A nanobody against a Sulfolobaceae antibiotic biosynthesis monooxygenase

The target monooxygenase, possibly one domain of it: MVSAIITYKVKSEKIKDFEEKAMAMIGLLRKNAKGLNDIKLYRNVEDFTEYIIYMEWENITELMEFPFYSYFKDIMEYGSKNVLIEKPKLRILG

The starting nanobody, numbered sequentially like the target: QVQLVESGGGLVQPGRSLRLSCAASGYDIDDVIMAWYRQAPGKQRELVASILREDHTRYADSVKGRFTISRDNGKNTVYLQMNSLKPEDTAVYYCNVALFNYWGQGTQVTVSS

The predicted pose of the binder on its target:
Amino acid sequence: MVSAIITYKVKSEKIKDFEEKAMAMIGLLRKNAKGLNDIKLYRNVEDFTEYIIYMEWENITELMEFPFYSYFKDIMEYGSKNVLIEKPKLRILG
Amino acid sequence: QVQLVESGGGLVQPGRSLRLSCAASGYDIDDVIMAWYRQAPGKQRELVASILREDHTRYADSVKGRFTISRDNGKNTVYLQMNSLKPEDTAVYYCNVALFNYWGQGTQVTVSS
């Protein structure tokens, strides 16, 4: 079991766009990603431009695969150009 | 700004070796998934190898046992050691940070007699 966090900093005028794209990505990962045991989106209630996607994966090999899915790459490209203040940060917790 | 610069390609004979480098700047590669892709003329890009940390690696079946991906965090650089090169390894090789869809200009590898 491996846990990971992706941290996002979102342009304030793009919050709705971010949430829509993030929930679409989460939906696709839930349906299609091998070894994904849990995924949740969190928002910092004290700073609504900050979000975390929390994930639990069966093993590190399957966590390594998800960034290479075409739908994930497409969503990340859109987000980097249009929605995010800075690049997302991935952190592996264990 | 993030830059990925691939180098180390060239023209070599079958059976020889090359070592590719991917130097990253503007982004710390310590705890991210790094990858090499290749694209032969008229074909789609294909994943060749990926690495997380120092010891979690994955390879395409066509290169297993011949290619080794590695990293040097002190130089913020990822490497691809390519041994026993074959003509079918001829391609432009690209480095990629898995969370971002960045493609540099690549480095050409040509394997021919």

The site combines a helical face of the target, from Ile60 to Glu77, with a loop and strand running from Lys87 to Ile92. Initially, the nanobody's Ile33, Ala35, Tyr37, Leu47, Ser50 and Ala98 surround target Phe68, while its Arg58 forms a salt bridge with target Glu65. Every structure and binding effect described here is a computational prediction, not a measurement. Each variant is built on, and compared with, the best design so far, called the working design.

Ser50Phe costs predicted affinity. The CDR2 serine sits against target Phe68, and the variant has no reliable pose, so crowding by the new ring is only an inference.

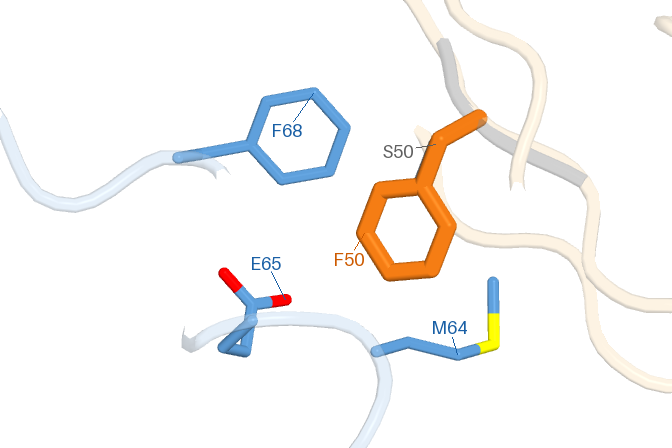
Ser50Phe laid onto the earlier pose near target Met64, Glu65 and Phe68, with the old side chain gray, the new one orange and target residues blue. Here and below, any dashes link polar atoms that lie close in one sampled model; some don't hold up in repeat predictions, and the text doesn't count them.

Carrying Asp31Trp + Leu52Phe, the modelled complex appears about as stable as the working design. In CDR1, Asp31 only grazes the strand, whereas tryptophan lies against target Arg91 and hydrogen-bonds backbone to backbone with Ile92. Phe52 adds target Ile92 to leucine's contacts. However, the pose shifts and the nanobody's Ile33, Ala35 and Tyr37 leave target Phe68, perhaps cancelling the gains.

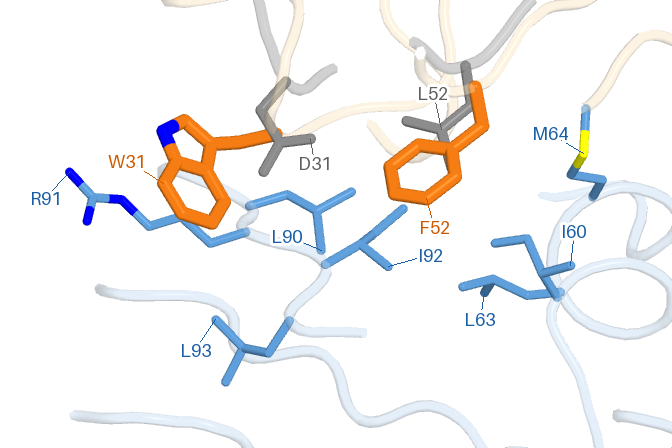
Asp31Trp + Leu52Phe with target Ile60, Met64, Arg91 and Ile92.

With Tyr102Ile, predicted binding goes up, and the replacement is kept. The CDR3 tyrosine has no steady partner, while isoleucine rests against target Lys87. Nearby, the nanobody's Phe100 trades that lysine for target Ile6, and its Leu99 gains target Phe66 and Pro67. Better nonpolar packing may outweigh a lost hydrogen bond to target Lys73.

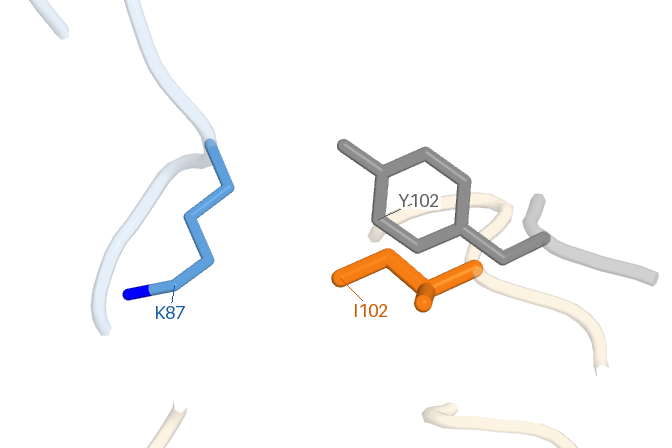
Tyr102Ile beside target Lys87, with the old binder laid onto the new pose.

Asp28Thr lowers predicted affinity. Neither side chain at this CDR1 position steadily touches the target, and the loss of packing between the nanobody's distant Arg58 and target Met64 offers no clear explanation.

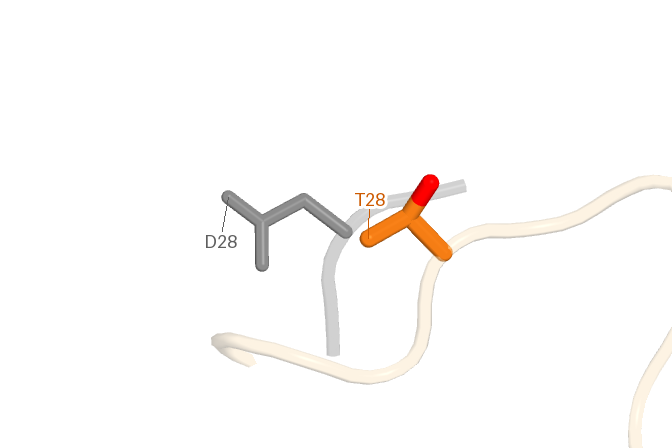
Asp28Thr, with no target residue close enough to draw.

Carrying Val32Ala, the modelled complex appears far more stable, and this becomes the working design. Valine merely brushes target Leu90, and alanine makes no steady contact. The gains are next door: the nanobody's Asp31 now lies against target Arg91 and hydrogen-bonds to the Ile92 backbone, while its Ile33 reaches target Leu90. Removing the branched side chain may let CDR1 settle against the strand.

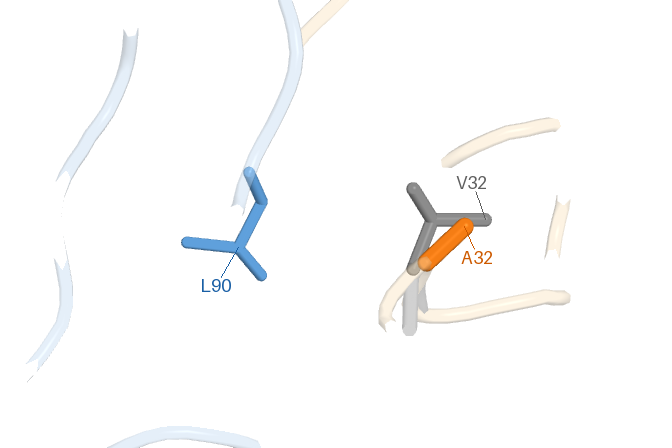
Val32Ala near target Leu90.

With His56Tyr + Ile102Tyr, predicted binding goes down. Position 56 in CDR2 still touches target Ile60, and position 102 still touches target Lys87, so the contacts say little. Undoing the earlier isoleucine replacement is a plausible cause, though not isolated here.

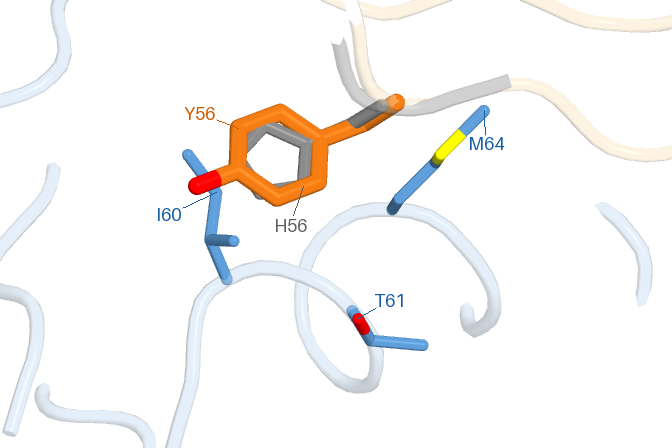
His56Tyr near target Ile60, Thr61 and Met64.

Glu54Gln leaves predicted affinity about where it was. Neither residue at this CDR2 position engages the target, so the charge seems to matter little.

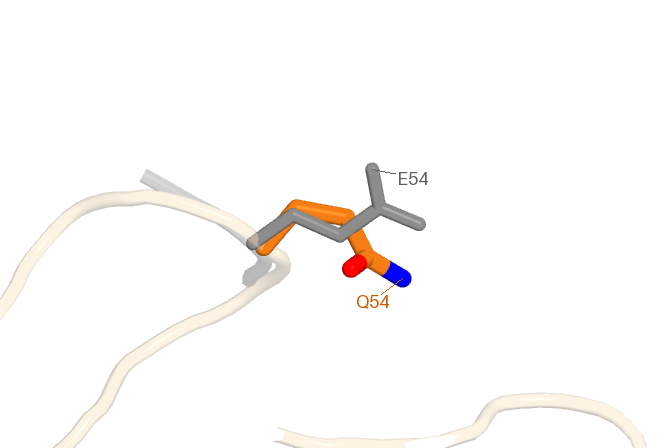
Glu54Gln, with no target residue close enough to draw.

Carrying Leu99Ala, the modelled complex appears about as stable as before, and leucine stays. Alanine gives up target Phe66 but holds Pro67 and Phe72, suggesting that a small nonpolar group suffices at this CDR3 position.

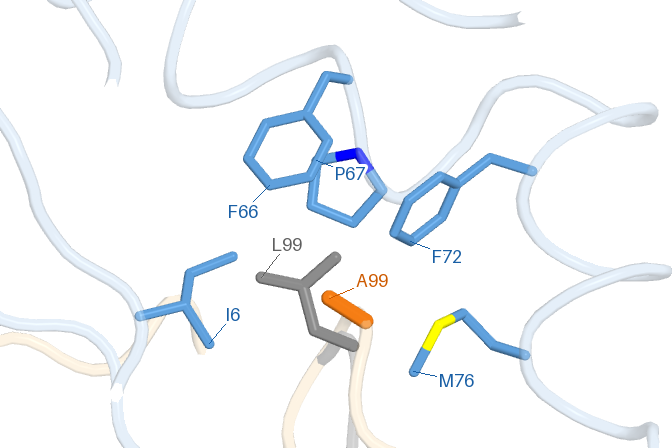
Leu99Ala with target Phe66, Pro67 and Phe72.

With Asp31Phe, predicted binding falls. The ring lies along target Lys89 and Arg91, and a backbone hydrogen bond to Leu90 replaces the bond to Ile92. Losing that hold further along the strand may cost more than the ring returns.

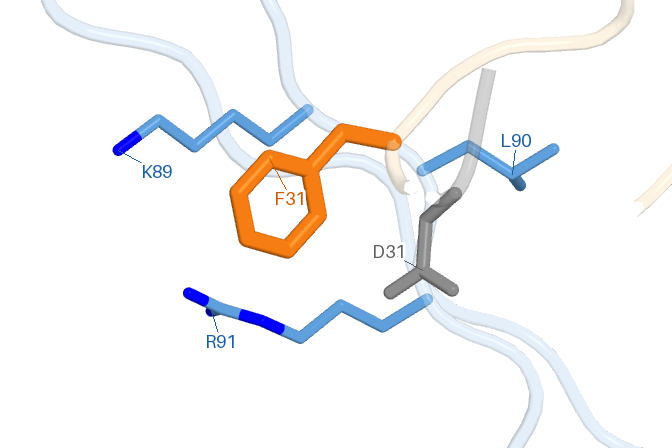
Asp31Phe with target Lys89, Leu90 and Arg91, the old binder laid onto the new pose.

Asp31Tyr + Arg53Ala brings a large loss of predicted affinity. Tyrosine sits as phenylalanine did, and alanine drops the CDR2 arginine's contact with target Ile92. Both positions thus release that residue, while the nanobody's Ala98 and Leu99 leave target Pro67. Either replacement could contribute.

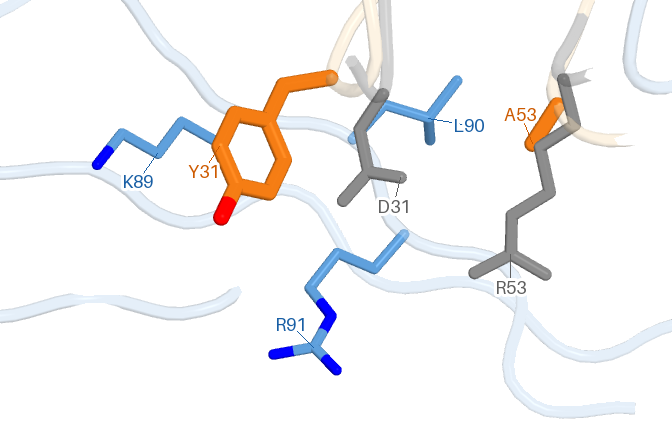
Asp31Tyr + Arg53Ala with target Lys89, Leu90 and Arg91, the old binder laid onto the new pose.

Carrying Arg58Met + Leu99Ile, the modelled complex appears far less stable. Methionine still touches target Met64 and Glu65 but cannot form the salt bridge. Isoleucine exchanges target Phe66 for Leu90, and the nanobody's Tyr27 loses its hydrogen bond to the target's Pro88 backbone. Since position 99 tolerates alanine, I suspect the missing charge, although isoleucine's branching could also matter.

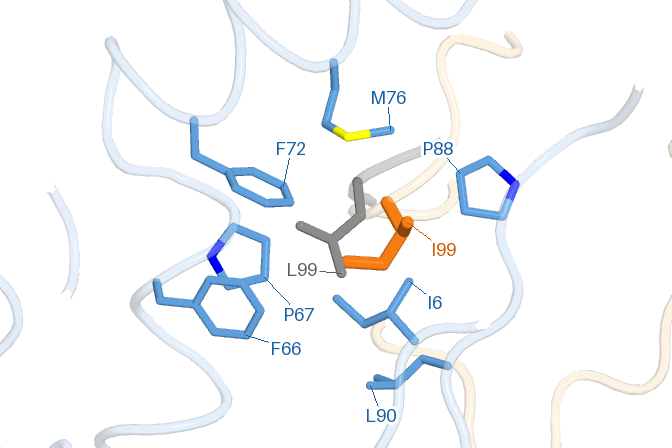
Leu99Ile with target Phe66, Pro67, Phe72 and Leu90.

With Arg53Ser, predicted binding drops sharply. Serine no longer reaches target Ile92, and the nanobody's Asp31 also lets go of target Arg91 and Ile92. New hydrogen bonds from CDR3 do not compensate. Arginine's long stem may both cover nonpolar surface and support CDR1.

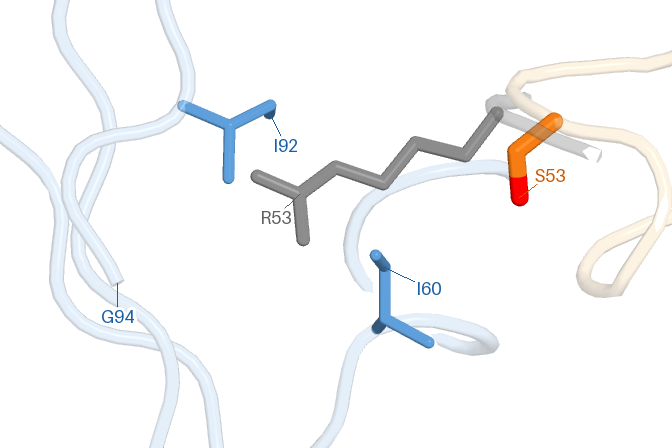
Arg53Ser near target Ile60, Ile92 and Gly94.

Ser50Thr + Leu99Asn costs a great deal of predicted affinity. Threonine remains against target Phe68, while asparagine keeps Pro67 but loses Phe66 and Phe72. A polar amide probably suits this aromatic patch poorly, though threonine's extra methyl may share the blame.

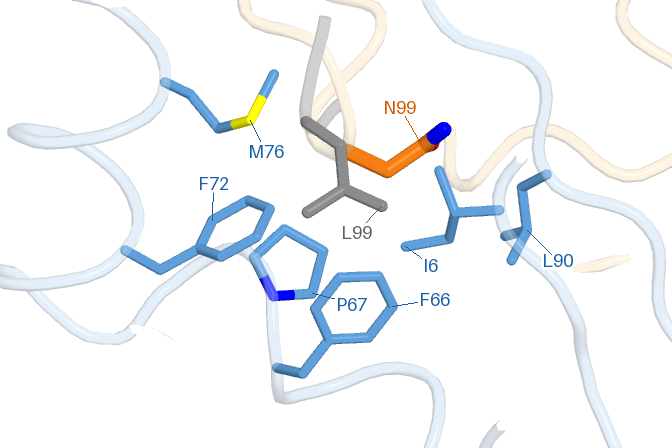
Leu99Asn with target Phe66, Pro67 and Phe72.

Carrying Arg53Trp, the modelled complex appears less stable. Tryptophan keeps target Ile92 and adds Ile60, yet the nanobody's Asp31 again loses its grip on the strand. The bulky ring may make its contacts at CDR1's expense.

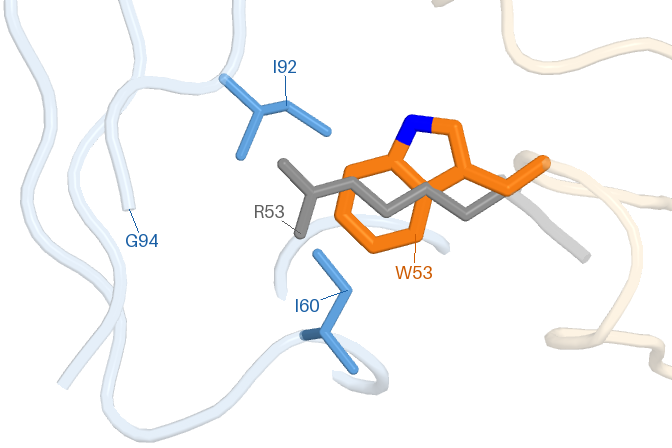
Arg53Trp with target Ile60, Ile92 and Gly94.

With Asp31Gln + Phe100Tyr, predicted binding falls steeply. Glutamine keeps the hydrogen bond to the target's Ile92 backbone but loses aspartate's packing. Tyrosine leaves target Ile6 and Leu90 and picks up Lys87, as though its hydroxyl were unwelcome among nonpolar residues. The two effects cannot be separated.

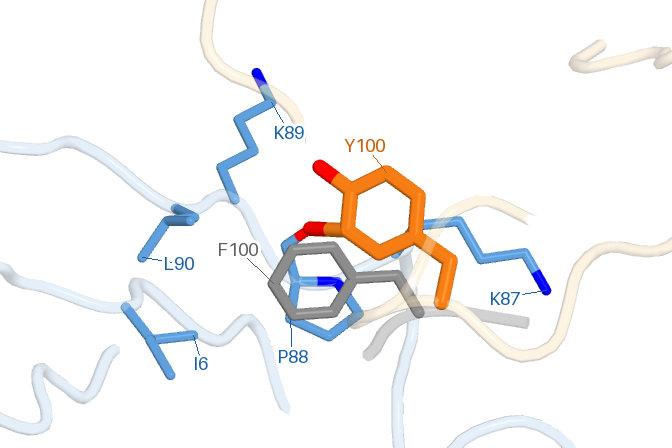
Phe100Tyr with target Ile6, Lys87 and Leu90.

Ala98Phe causes a large loss of predicted affinity. The CDR3 alanine fits against target Pro67 and Phe68, and no trustworthy pose emerges for the variant. Most likely there is no room for a ring.

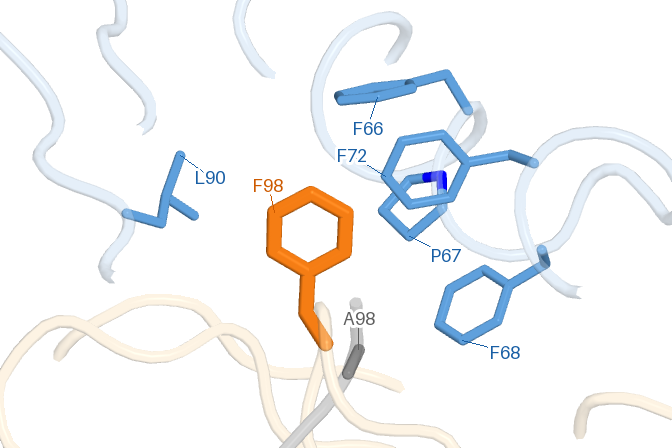
Ala98Phe near target Pro67, Phe68 and Phe72.

Carrying Ala32Glu + Arg53Leu, the modelled complex appears more stable, and both replacements are kept. Where alanine had no steady partner, glutamate forms a salt bridge with target Lys89 and a hydrogen bond to the Leu90 backbone. The backbones of the nanobody's Asp28 and Asp30 also bond to that lysine. Leucine rests on target Ile60 where arginine touched Ile92, and Asp31 keeps its hold. Both changes make chemical sense, but neither is tested alone.

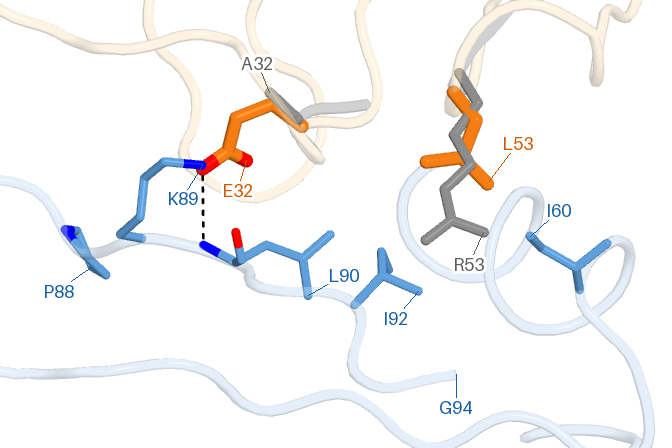
Ala32Glu + Arg53Leu with target Ile60, Lys89, Leu90 and Ile92.

With Leu53Val, predicted binding goes down. Valine scarcely reaches target Ile60, presumably because it is a carbon shorter than leucine.

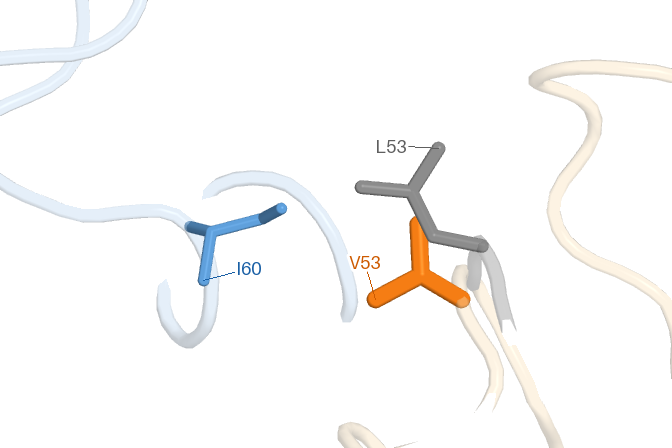
Leu53Val beside target Ile60.

Phe100Gln reduces predicted affinity. Phenylalanine nestles among target Ile6, Met76, Pro88, Lys89 and Leu90, whereas glutamine retains only Pro88. This largely nonpolar recess seems to favor a hydrophobic ring over an amide.

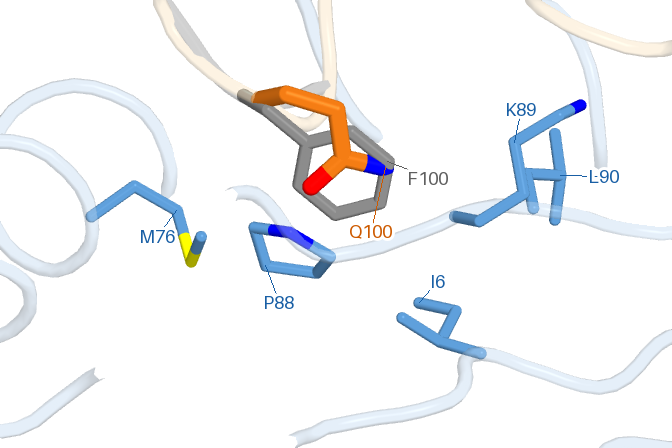
Phe100Gln with target Ile6, Met76, Pro88, Lys89 and Leu90.

The best design overall carries Val32Glu + Arg53Leu + Tyr102Ile. Its interface is modelled with confidence, and it is predicted to bind far better than the starting nanobody.

Its sequence: QVQLVESGGGLVQPGRSLRLSCAASGYDIDDEIMAWYRQAPGKQRELVASILLEDHTRYADSVKGRFTISRDNGKNTVYLQMNSLKPEDTAVYYCNVALFNIWGQGTQVTVSS

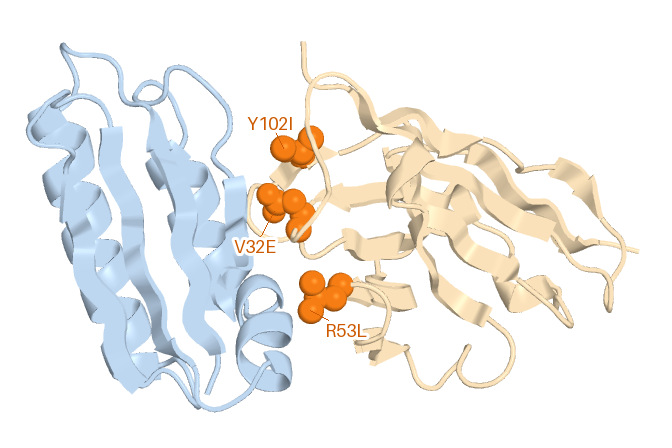
The final complex, with the target pale blue, the binder pale orange and side chains that differ from the start as orange spheres.

Against this target, the predictions favor a binder that pairs polar contacts along the strand with fitted nonpolar packing on the helical face. In CDR1, they favor Asp31 bonded to the target's Ile92 backbone and, alongside Leu53, Glu32 paired with target Lys89. At position 32, alanine also does much better than valine. In CDR2, position 53 seems to need enough reach for target Ile60 or Ile92 without disturbing Asp31, which leucine offers and serine, valine and tryptophan do not. Arg58 is probably worth keeping opposite target Glu65.

Around target Phe68, the predictions favor the small Ser50 and Ala98, and phenylalanine is to be avoided at both. In CDR3, they favor leucine or alanine at 99 against target Pro67 and Phe72, phenylalanine at 100 against target Ile6 and Leu90, and isoleucine at 102 beside target Lys87. Polar replacements at 99 and 100 look risky, as does any added bulk that pulls CDR1 away from target Ile92.